The surface covered by the binder was a largely helical face of a CopY family transcriptional regulator from Chloroflexales, possibly a single domain of the full protein. Leucine, isoleucine, valine and methionine side chains lined this face, with charged residues and loops around them. All structures and binding outcomes described here were computational predictions, and none was measured.

Target sequence: MARMCAFTFRPQGAGIEKFFGSLESAILELMWAEGECSARQIYEALRDRGKRISYGATKTVLDRLVRKQILQRVADGRRFLYLARIDRATLMHRLINAMIASLRDDADSDIVTALVDEVRCLQTSGAAA

The starting binder, a three-helix miniprotein of 63 residues: PRSIVRIIIEFIADNGDSEIAYYFLDLLRTYVKERNGDGGSEETEKLLEELSKEFYEYFAKNQ

Folding the sequences together gives this model.
């Protein structure tokens, strides 16, 4: 079997954490990487990654993500399994749309200038490394 | 407005690639056009083109 447990967890930085919080972001990355998991499996994986969270809080967040149509929950006998309802690209598009909506009243030259300046800041910071 | 600008740019840089940046640019152009009725001022159009160029250069360097 050529597939190894050498998958690296590559943090996406603070990107989606600005919209979902740290726990929701960790769950989403886990679901995209692992597929179907029970609430117990998700809880244990989060604890293994250093998250300080209770099982009850984990279940609360999972059920909220199902209500938002981001995860789906399916019955597996006496328990539920969770899996991602949307892929990463679809979520990125939803977040981009939400960010544009937050600019609704202010998309003038000042906002576009600030966007240009911020991208330039990224380029100078990255160039130094 | 500065905090939302930083959030947007960080999100695109951290989690996106050139496709995500171009999707954002398309939506931004559409939003500006809808808000202003004619695509905004000449200054705004020039700034939108400059933004597109900055994204292109950023992703060309950083893959």
């Amino acid at each position: 079997m050529a597939r190894m447990c050498a998958f690296t967890f590559r943090p996406q930085g603070a990107g989606i954490e600005k919209f979902f919080g740290s726990l929701e972001s960790a769950i989403l990355e886990l679901m995209w990487a692992e597929g179907e998991c029970s609430a117990r499996q998700i809880y244990e994986a989060l604890r293994d990654r250093g998250k300080r969270i209770s099982y009850g809080a984990t279940k609360t967040v999972l059920d909220r993500l199902v209500r938002k149509q981001i995860l789906q929950r399916v019955a597996d006998g006496r328990r539920f399994l969770y899996l991602a309802r949307i892929d990463r690209a679809t979520l990125m598009h939803r977040l981009i749309n939400a960010m544009i909506a937050s600019l609704r009243d202010d998309a003038d030259s000042d906002i576009v200038t600030a966007l240009v300046d911020e991208v330039r800041c990224l380029q100078t910071s990255g160039a130094a490394a | 407005p500065r905090s939302i600008v930083r959030i947007i740019i960080e999100f695109i840089a951290d989690n996106g690639d050139s496709e995500i940046a171009y999707y954002f640019l398309d939506l931004l152009r559409t939003y500006v056009k809808e808000r202003n009725g004619d695509g905004g001022s000449e200054e705004t159009e020039k700034l939108l083109e400059e933004l597109s160029k900055e994204f292109y250069e950023y992703f060309a360097k950083n893959q």

Each variant carried one or two swaps and was compared with the incumbent, the best design up to that point.

Y23H altered the binder's second helix, where Tyr23 lay against the target's His93 and Ile96 and hydrogen-bonded to its Asn97. Per the model, the swap probably lowered affinity sharply. No reliable bound arrangement emerged. Histidine is shorter and more polar than tyrosine, and may have been unable to cover Ile96 while reaching Asn97.

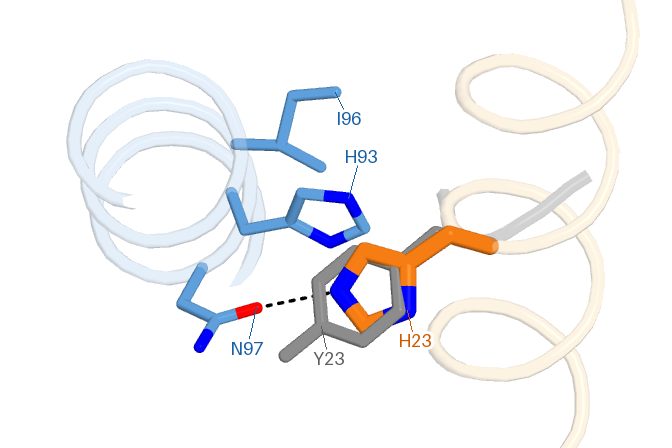
Y23H beside target His93, Ile96 and Asn97, with the old side chain gray, the new one orange and target residues blue. Throughout, dashed lines are the polar contacts of just the one model drawn; a bond that most other predictions lack is treated as absent in the text.

I9H+F11I changed the first helix. Binder Ile9 touched target Leu115, Glu118, Val119 and Leu122, while binder Phe11 sat among target Gly15, Ile16, Phe19, Met92, Leu95, Ile96 and Met99. In short, the prediction was much worse, and the variant could not be placed with confidence. A polar ring on a greasy patch or an underfilled pocket could each explain this.

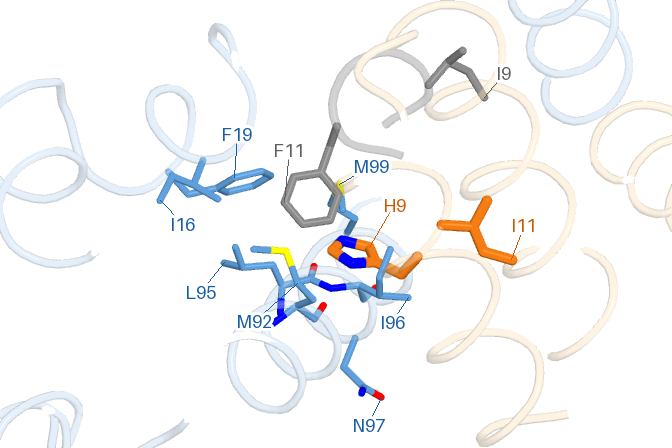
I9H+F11I laid onto the earlier pose, with target Ile16, Phe19, Met92, Leu95, Ile96 and Met99.

F24Y+E54D involved binder Phe24, which rested on target Ile96, Ile100 and Leu115, and the binder's third-helix Glu54, which touched target Val119, formed a salt bridge with Arg120 and hydrogen-bonded to Gln123. The computed verdict on binding was strongly unfavorable, with no dependable pose. Tyrosine may have buried an unpartnered hydroxyl, and aspartate may have fallen short of glutamate's partners.

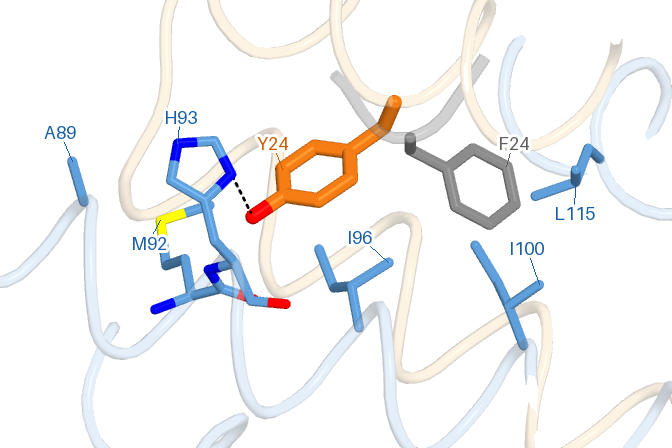
F24Y among target Met92, His93, Ile96, Ile100 and Leu115.

N15M+Y58W replaced binder Asn15, which hydrogen-bonded to target Arg88 and touched Met92, and binder Tyr58, which lay on target Leu122 and Gln123. The model suggested that affinity was essentially unchanged, and the incumbent stayed. Binder Met15 met target Gly15 and Met92 without the hydrogen bond, binder Trp58 kept the tyrosine's partners, and binder Ile12 lost target Ile96. Either both sites were tolerant or their effects cancelled.

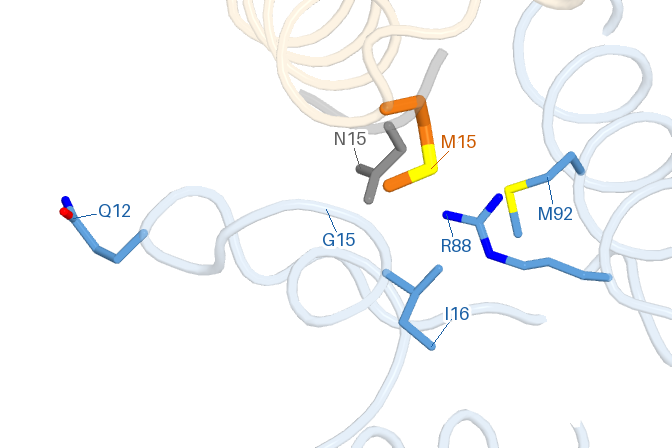
N15M near target Gly15, Ile16, Arg88 and Met92.

F11M+F55V removed the aromatic rings of binder Phe11, in its pocket around target Phe19 and Met99, and binder Phe55, which touched target Val119. The forecast amounted to a severe setback, and the bound geometry was uncertain. Both replacements were hydrophobic, so lost bulk or shape was a likelier cause than polarity.

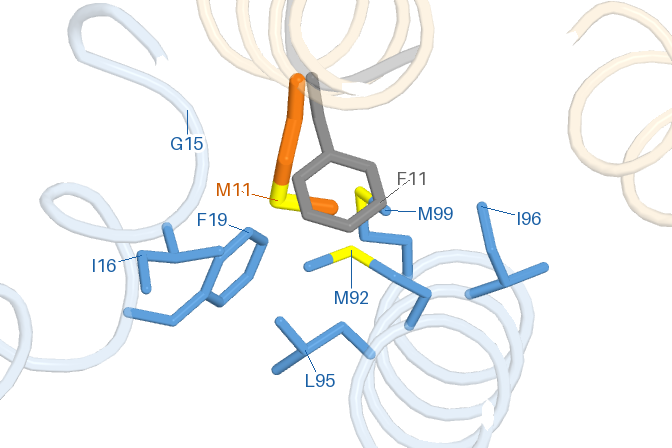
F11M laid onto the earlier pose, among target Ile16, Phe19, Met92, Leu95, Ile96 and Met99.

I9L+D14S exchanged binder Ile9, on the target patch from Leu115 to Leu122, and binder Asp14, which only grazed target Ala14 and Gly15. The effect on binding was computed to be highly unfavorable, and no trustworthy complex resulted. Leucine branches farther from the backbone than isoleucine and may have fitted poorly, although serine could also have weakened the helix.

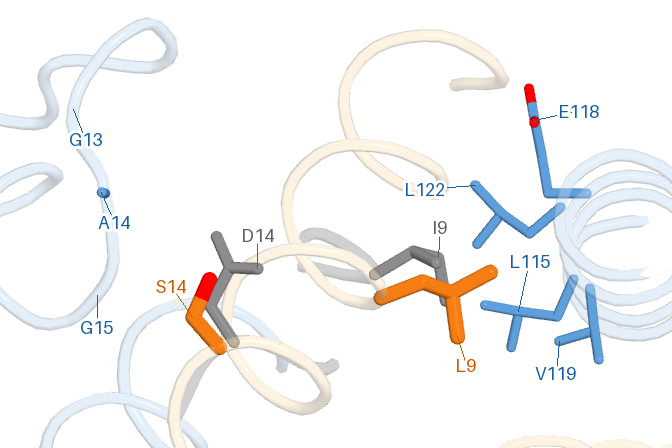
I9L+D14S with target Ala14, Gly15, Leu115, Glu118, Val119 and Leu122.

E50Q neutralized binder Glu50, which touched target Val116 and formed a salt bridge with Arg120. According to the model, affinity probably stayed about the same, and the swap was not kept. Glutamine retained Val116 but lost Arg120. That bridge seemed dispensable, perhaps because binder Glu54 also paired with the arginine.

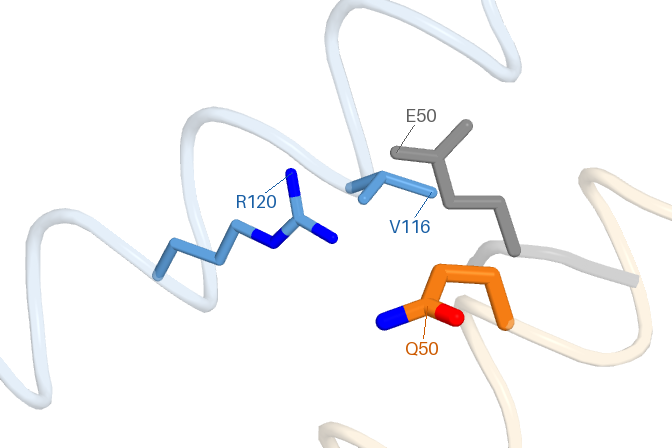
E50Q beside target Val116 and Arg120.

I8L+E54L replaced binder Ile8, which met target Met99 and Leu103, and binder Glu54, the partner of target Arg120 and Gln123. In a word, predicted binding was worse. The model found no convincing placement. A leucine side chain at position 54 could supply neither salt bridge nor hydrogen bond, but the altered branching at position 8 may have mattered too.

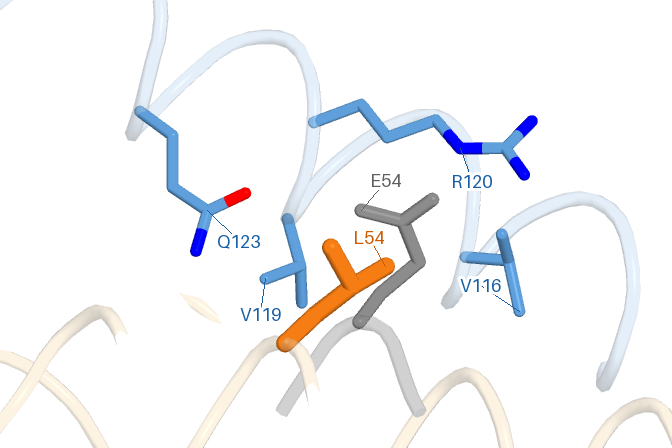
E54L with target Val116, Val119, Arg120 and Gln123.

Y58E put an acid in place of binder Tyr58, whose ring covered target Leu122 and Gln123. The computational call was unfavorable, and the pose was unresolved. Since tryptophan had been tolerated here in a paired swap, the site probably suited a broad ring better than a charge against leucine.

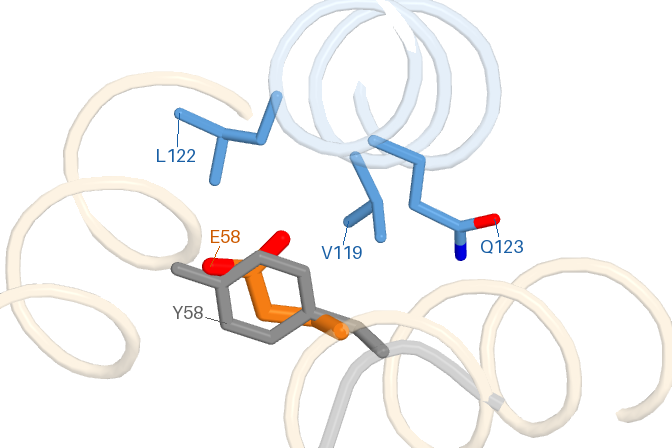
Y58E laid onto the earlier pose, near target Val119, Leu122 and Gln123.

R6M removed the charge of binder Arg6, which lay against target Glu118 and formed a salt bridge with it. The model indicated that affinity probably fell. Methionine still touched Glu118, but without the ion pair. Binder Ile12 also lost target Ile96, and binder Tyr31 lost its hydrogen bond to the target's Arg104 backbone. The charge pairing with Glu118 thus appeared useful.

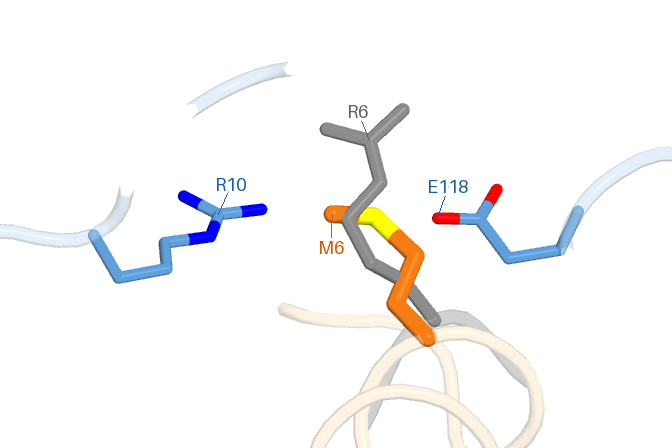
R6M near target Arg10 and Glu118.

I9V+L47K trimmed binder Ile9, on target Leu115, Glu118, Val119 and Leu122, and gave a charge to binder Leu47, which touched target Ser109 and Val112. Put simply, predicted binding was better, and this variant became the incumbent. Binder Val9 gave up only target Leu115, while binder Lys47 kept target Val112, formed a salt bridge with Asp110 and hydrogen-bonded to Thr113. Elsewhere, binder Val5 gained target Ile111 and Glu118, and binder Ile7 left target Lys18. Lysine plausibly suited this polar rim, and valine preserved isoleucine's branching, but neither swap could be credited alone.

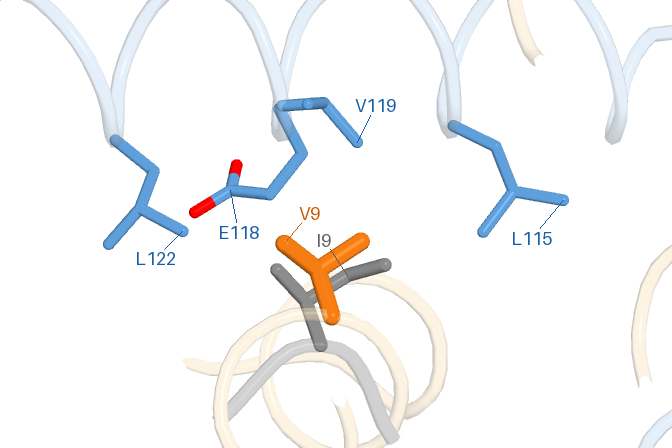
I9V against target Leu115, Glu118, Val119 and Leu122.

L51F+E54D enlarged binder Leu51, which sat on target Leu115 and Val116, and shortened binder Glu54, still bonded to target Arg120 and Gln123. The modelled effect was very unfavorable, leaving no credible pose. Phenylalanine may have crowded the helices. Aspartate at position 54 had now appeared in two steep declines, which cast suspicion on its short reach without isolating it.

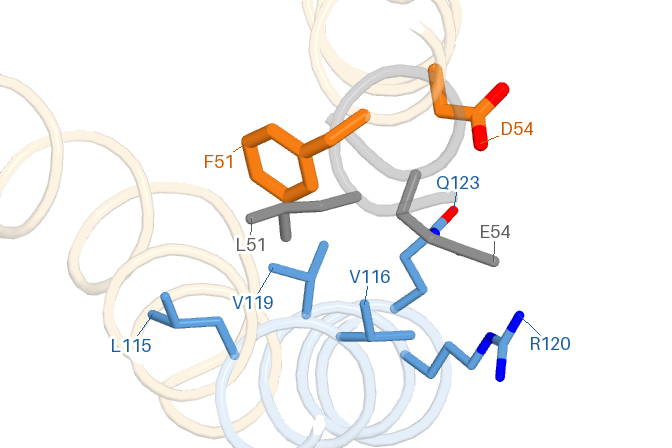
L51F+E54D laid onto the earlier pose, with target Leu115, Val116, Val119, Arg120 and Gln123.

R2H+I7F changed binder Arg2, in the opening loop, and binder Ile7, which in the incumbent touched target Pro11 and Phe9, respectively. Per the model, the pair probably raised affinity, and both swaps were carried forward. Binder His2 hydrogen-bonded to target Asp108, and binder Phe7 spread across target Phe9, Pro11, Lys18, Phe19 and Met99. Binder Asp14 also gained a hydrogen bond to the target's Gly15 backbone. The larger ring may have tied the target's early loop to its helices, although the histidine's share was unknown.

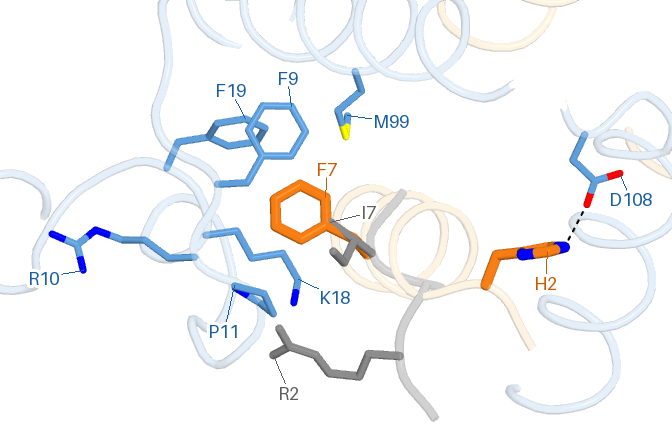
R2H+I7F with target Phe9, Pro11, Lys18, Phe19, Met99 and Asp108.

I8L+V9A altered binder Ile8, on target Met99 and Leu103, and binder Val9, on target Glu118 and Val119. The prediction came down to a heavy loss. Binder Leu8 held only target Met99, and binder Ala9 hardly reached the target. Small contact gains elsewhere came with losses, including the hydrogen bond from binder Asp14. Both swaps removed branching next to the backbone, which may have loosened the first helix's fit.

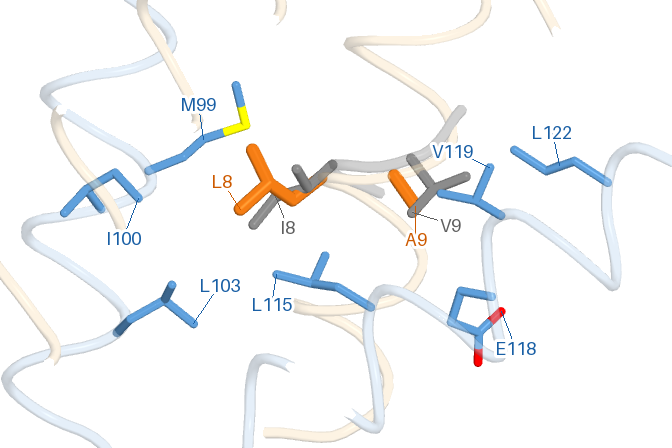
I8L+V9A with target Met99, Leu103, Leu115, Glu118, Val119 and Leu122.

I8W placed a bulky ring where binder Ile8 met target Met99 and Leu103. The computed judgment was strongly unfavorable. Tryptophan kept both partners, but binder Ile4 lost target Leu103, binder Phe7 lost target Met99, and binder Asp14 lost its hydrogen bond. The ring probably displaced its neighbors. Together with the leucine variants, this suggested a site sensitive to both size and shape.

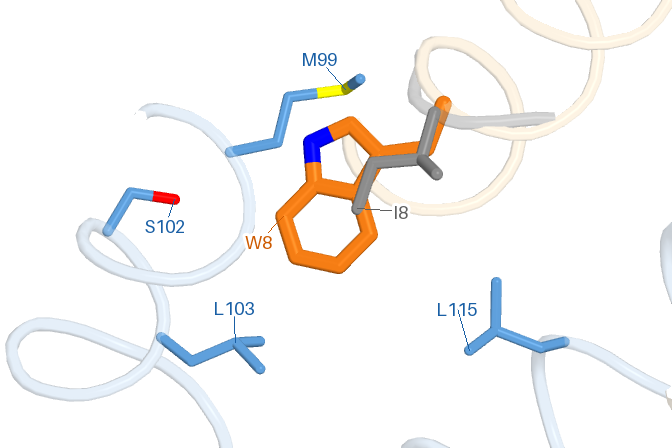
I8W among target Met99, Ser102, Leu103 and Leu115.

V5G+E10W replaced binder Val5, which touched target Ile111, Ala114, Leu115 and Glu118, and binder Glu10, which formed a salt bridge with target Lys18. By the model's estimate, affinity probably dropped. Both new residues merely brushed the target, and binder Ile8 shifted from target Leu103 to Leu115. Lost packing, the missing ion pair and glycine's tendency to destabilize helices were all possible causes.

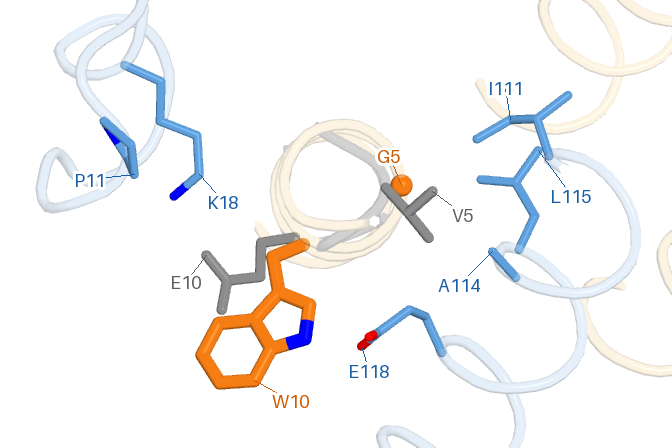
V5G+E10W with target Lys18, Ile111, Ala114, Leu115 and Glu118.

F11M+F55W revisited binder Phe11, then touching target Gly15, Lys18, Phe19, Met92, Leu95 and Met99, and binder Phe55, on target Val119. In brief, predicted binding was far poorer. Binder Met11 no longer reached target Gly15 or Lys18, and binder Trp55 still met only target Val119. Methionine had fared badly alongside both a smaller and a larger residue at position 55, which hinted that the pocket needed a ring, though position 55 might have tolerated neither replacement.

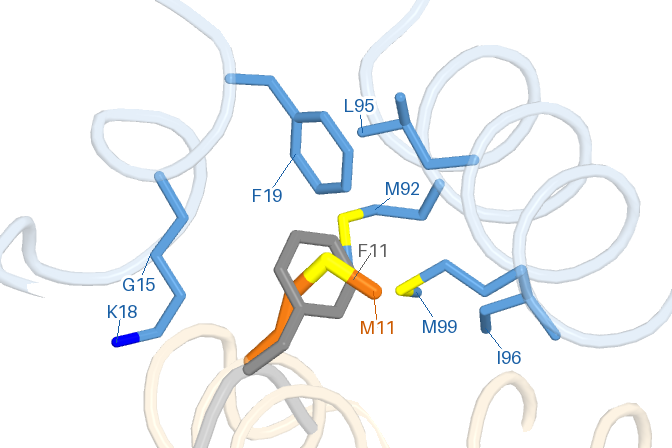
F11M among target Gly15, Lys18, Phe19, Met92, Leu95 and Met99.

N15I replaced binder Asn15, which in the incumbent hydrogen-bonded to the backbone of target Gly15 and Ile16 and touched Gly15 and Met92. The computed effect on binding was favorable, and the variant became the incumbent. Isoleucine kept Gly15 and Met92 without the hydrogen bonds, while binder Asp14 settled against target Ala14 and Gly15, and binder Ile4 gained target Ser102. A compact nonpolar group probably suited the spot beside Met92. Methionine had made the same contacts without a gain, but it is more flexible and had come with another swap in an earlier design.

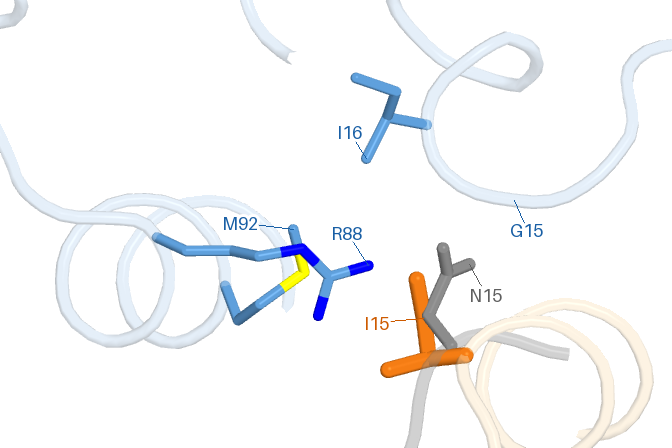
N15I near target Gly15, Ile16, Arg88 and Met92.

P1A+F24M changed binder Pro1, which only skimmed target Asp106, and binder Phe24, which spanned target Ile96, Ile100 and Leu115. The model implied that affinity probably declined. Binder Ala1 made no lasting contact, binder Met24 kept only target Ile96, and binder Ile4 lost target Ser102. The missing ring was the likelier cause, since it had bridged two target helices, but the swaps were not separated.

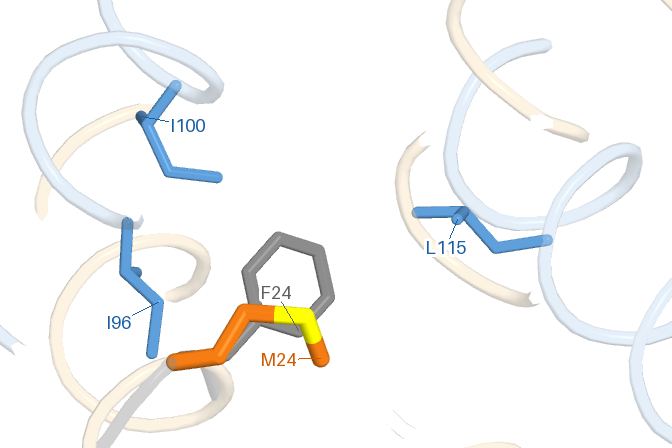
F24M beside target Ile96, Ile100 and Leu115.

The best design overall carried R2H+I7F+I9V+N15I+L47K. It was predicted to bind far better than the starting design, with a confidently modelled interface, although its His2 now lay against target Ala114 instead of Asp108.

Its sequence: PHSIVRFIVEFIADIGDSEIAYYFLDLLRTYVKERNGDGGSEETEKKLEELSKEFYEYFAKNQ

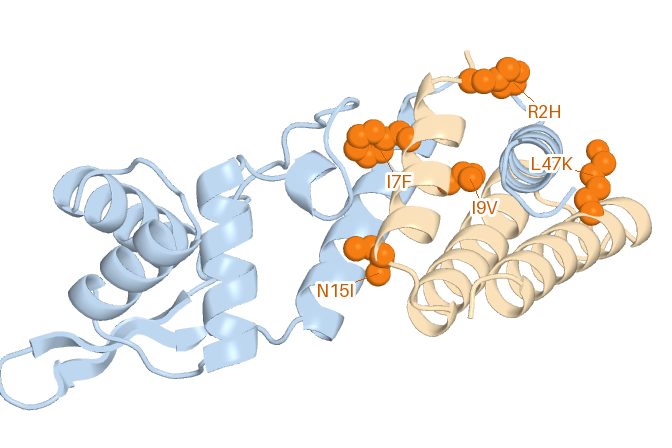
The final complex, with the target pale blue, the binder pale orange and side chains that differ from the start as orange spheres.

For this target, the predictions favored a closely fitted hydrophobic center. The binder's aromatic residues carried much of it: Phe7 and Phe11 around target Phe19 and Met99, Tyr23 at target Ile96 and Asn97, Phe24 across target Ile96, Ile100 and Leu115, and Tyr58 on target Leu122. Between them, the preferred designs had compact, branched side chains at binder positions 5, 8, 9 and 15, with Leu51 and Phe55 retained on the third helix. At the rim, they matched the target's charges, with binder Arg6 facing Glu118, Glu10 facing Lys18, Lys47 facing Asp110 and a full-length Glu54 reaching Arg120 and Gln123. The charge on binder Glu50 appeared optional.

The predictions disfavored tryptophan at binder position 8, histidine at 23, an acid at 58 and methionine in place of Arg6. Less certainly, because the swaps came in pairs, they argued against removing the rings at 11 and 24, shrinking 5 or 9 to glycine or alanine, exchanging isoleucine for leucine at 8 or 9, and shortening or neutralizing Glu54.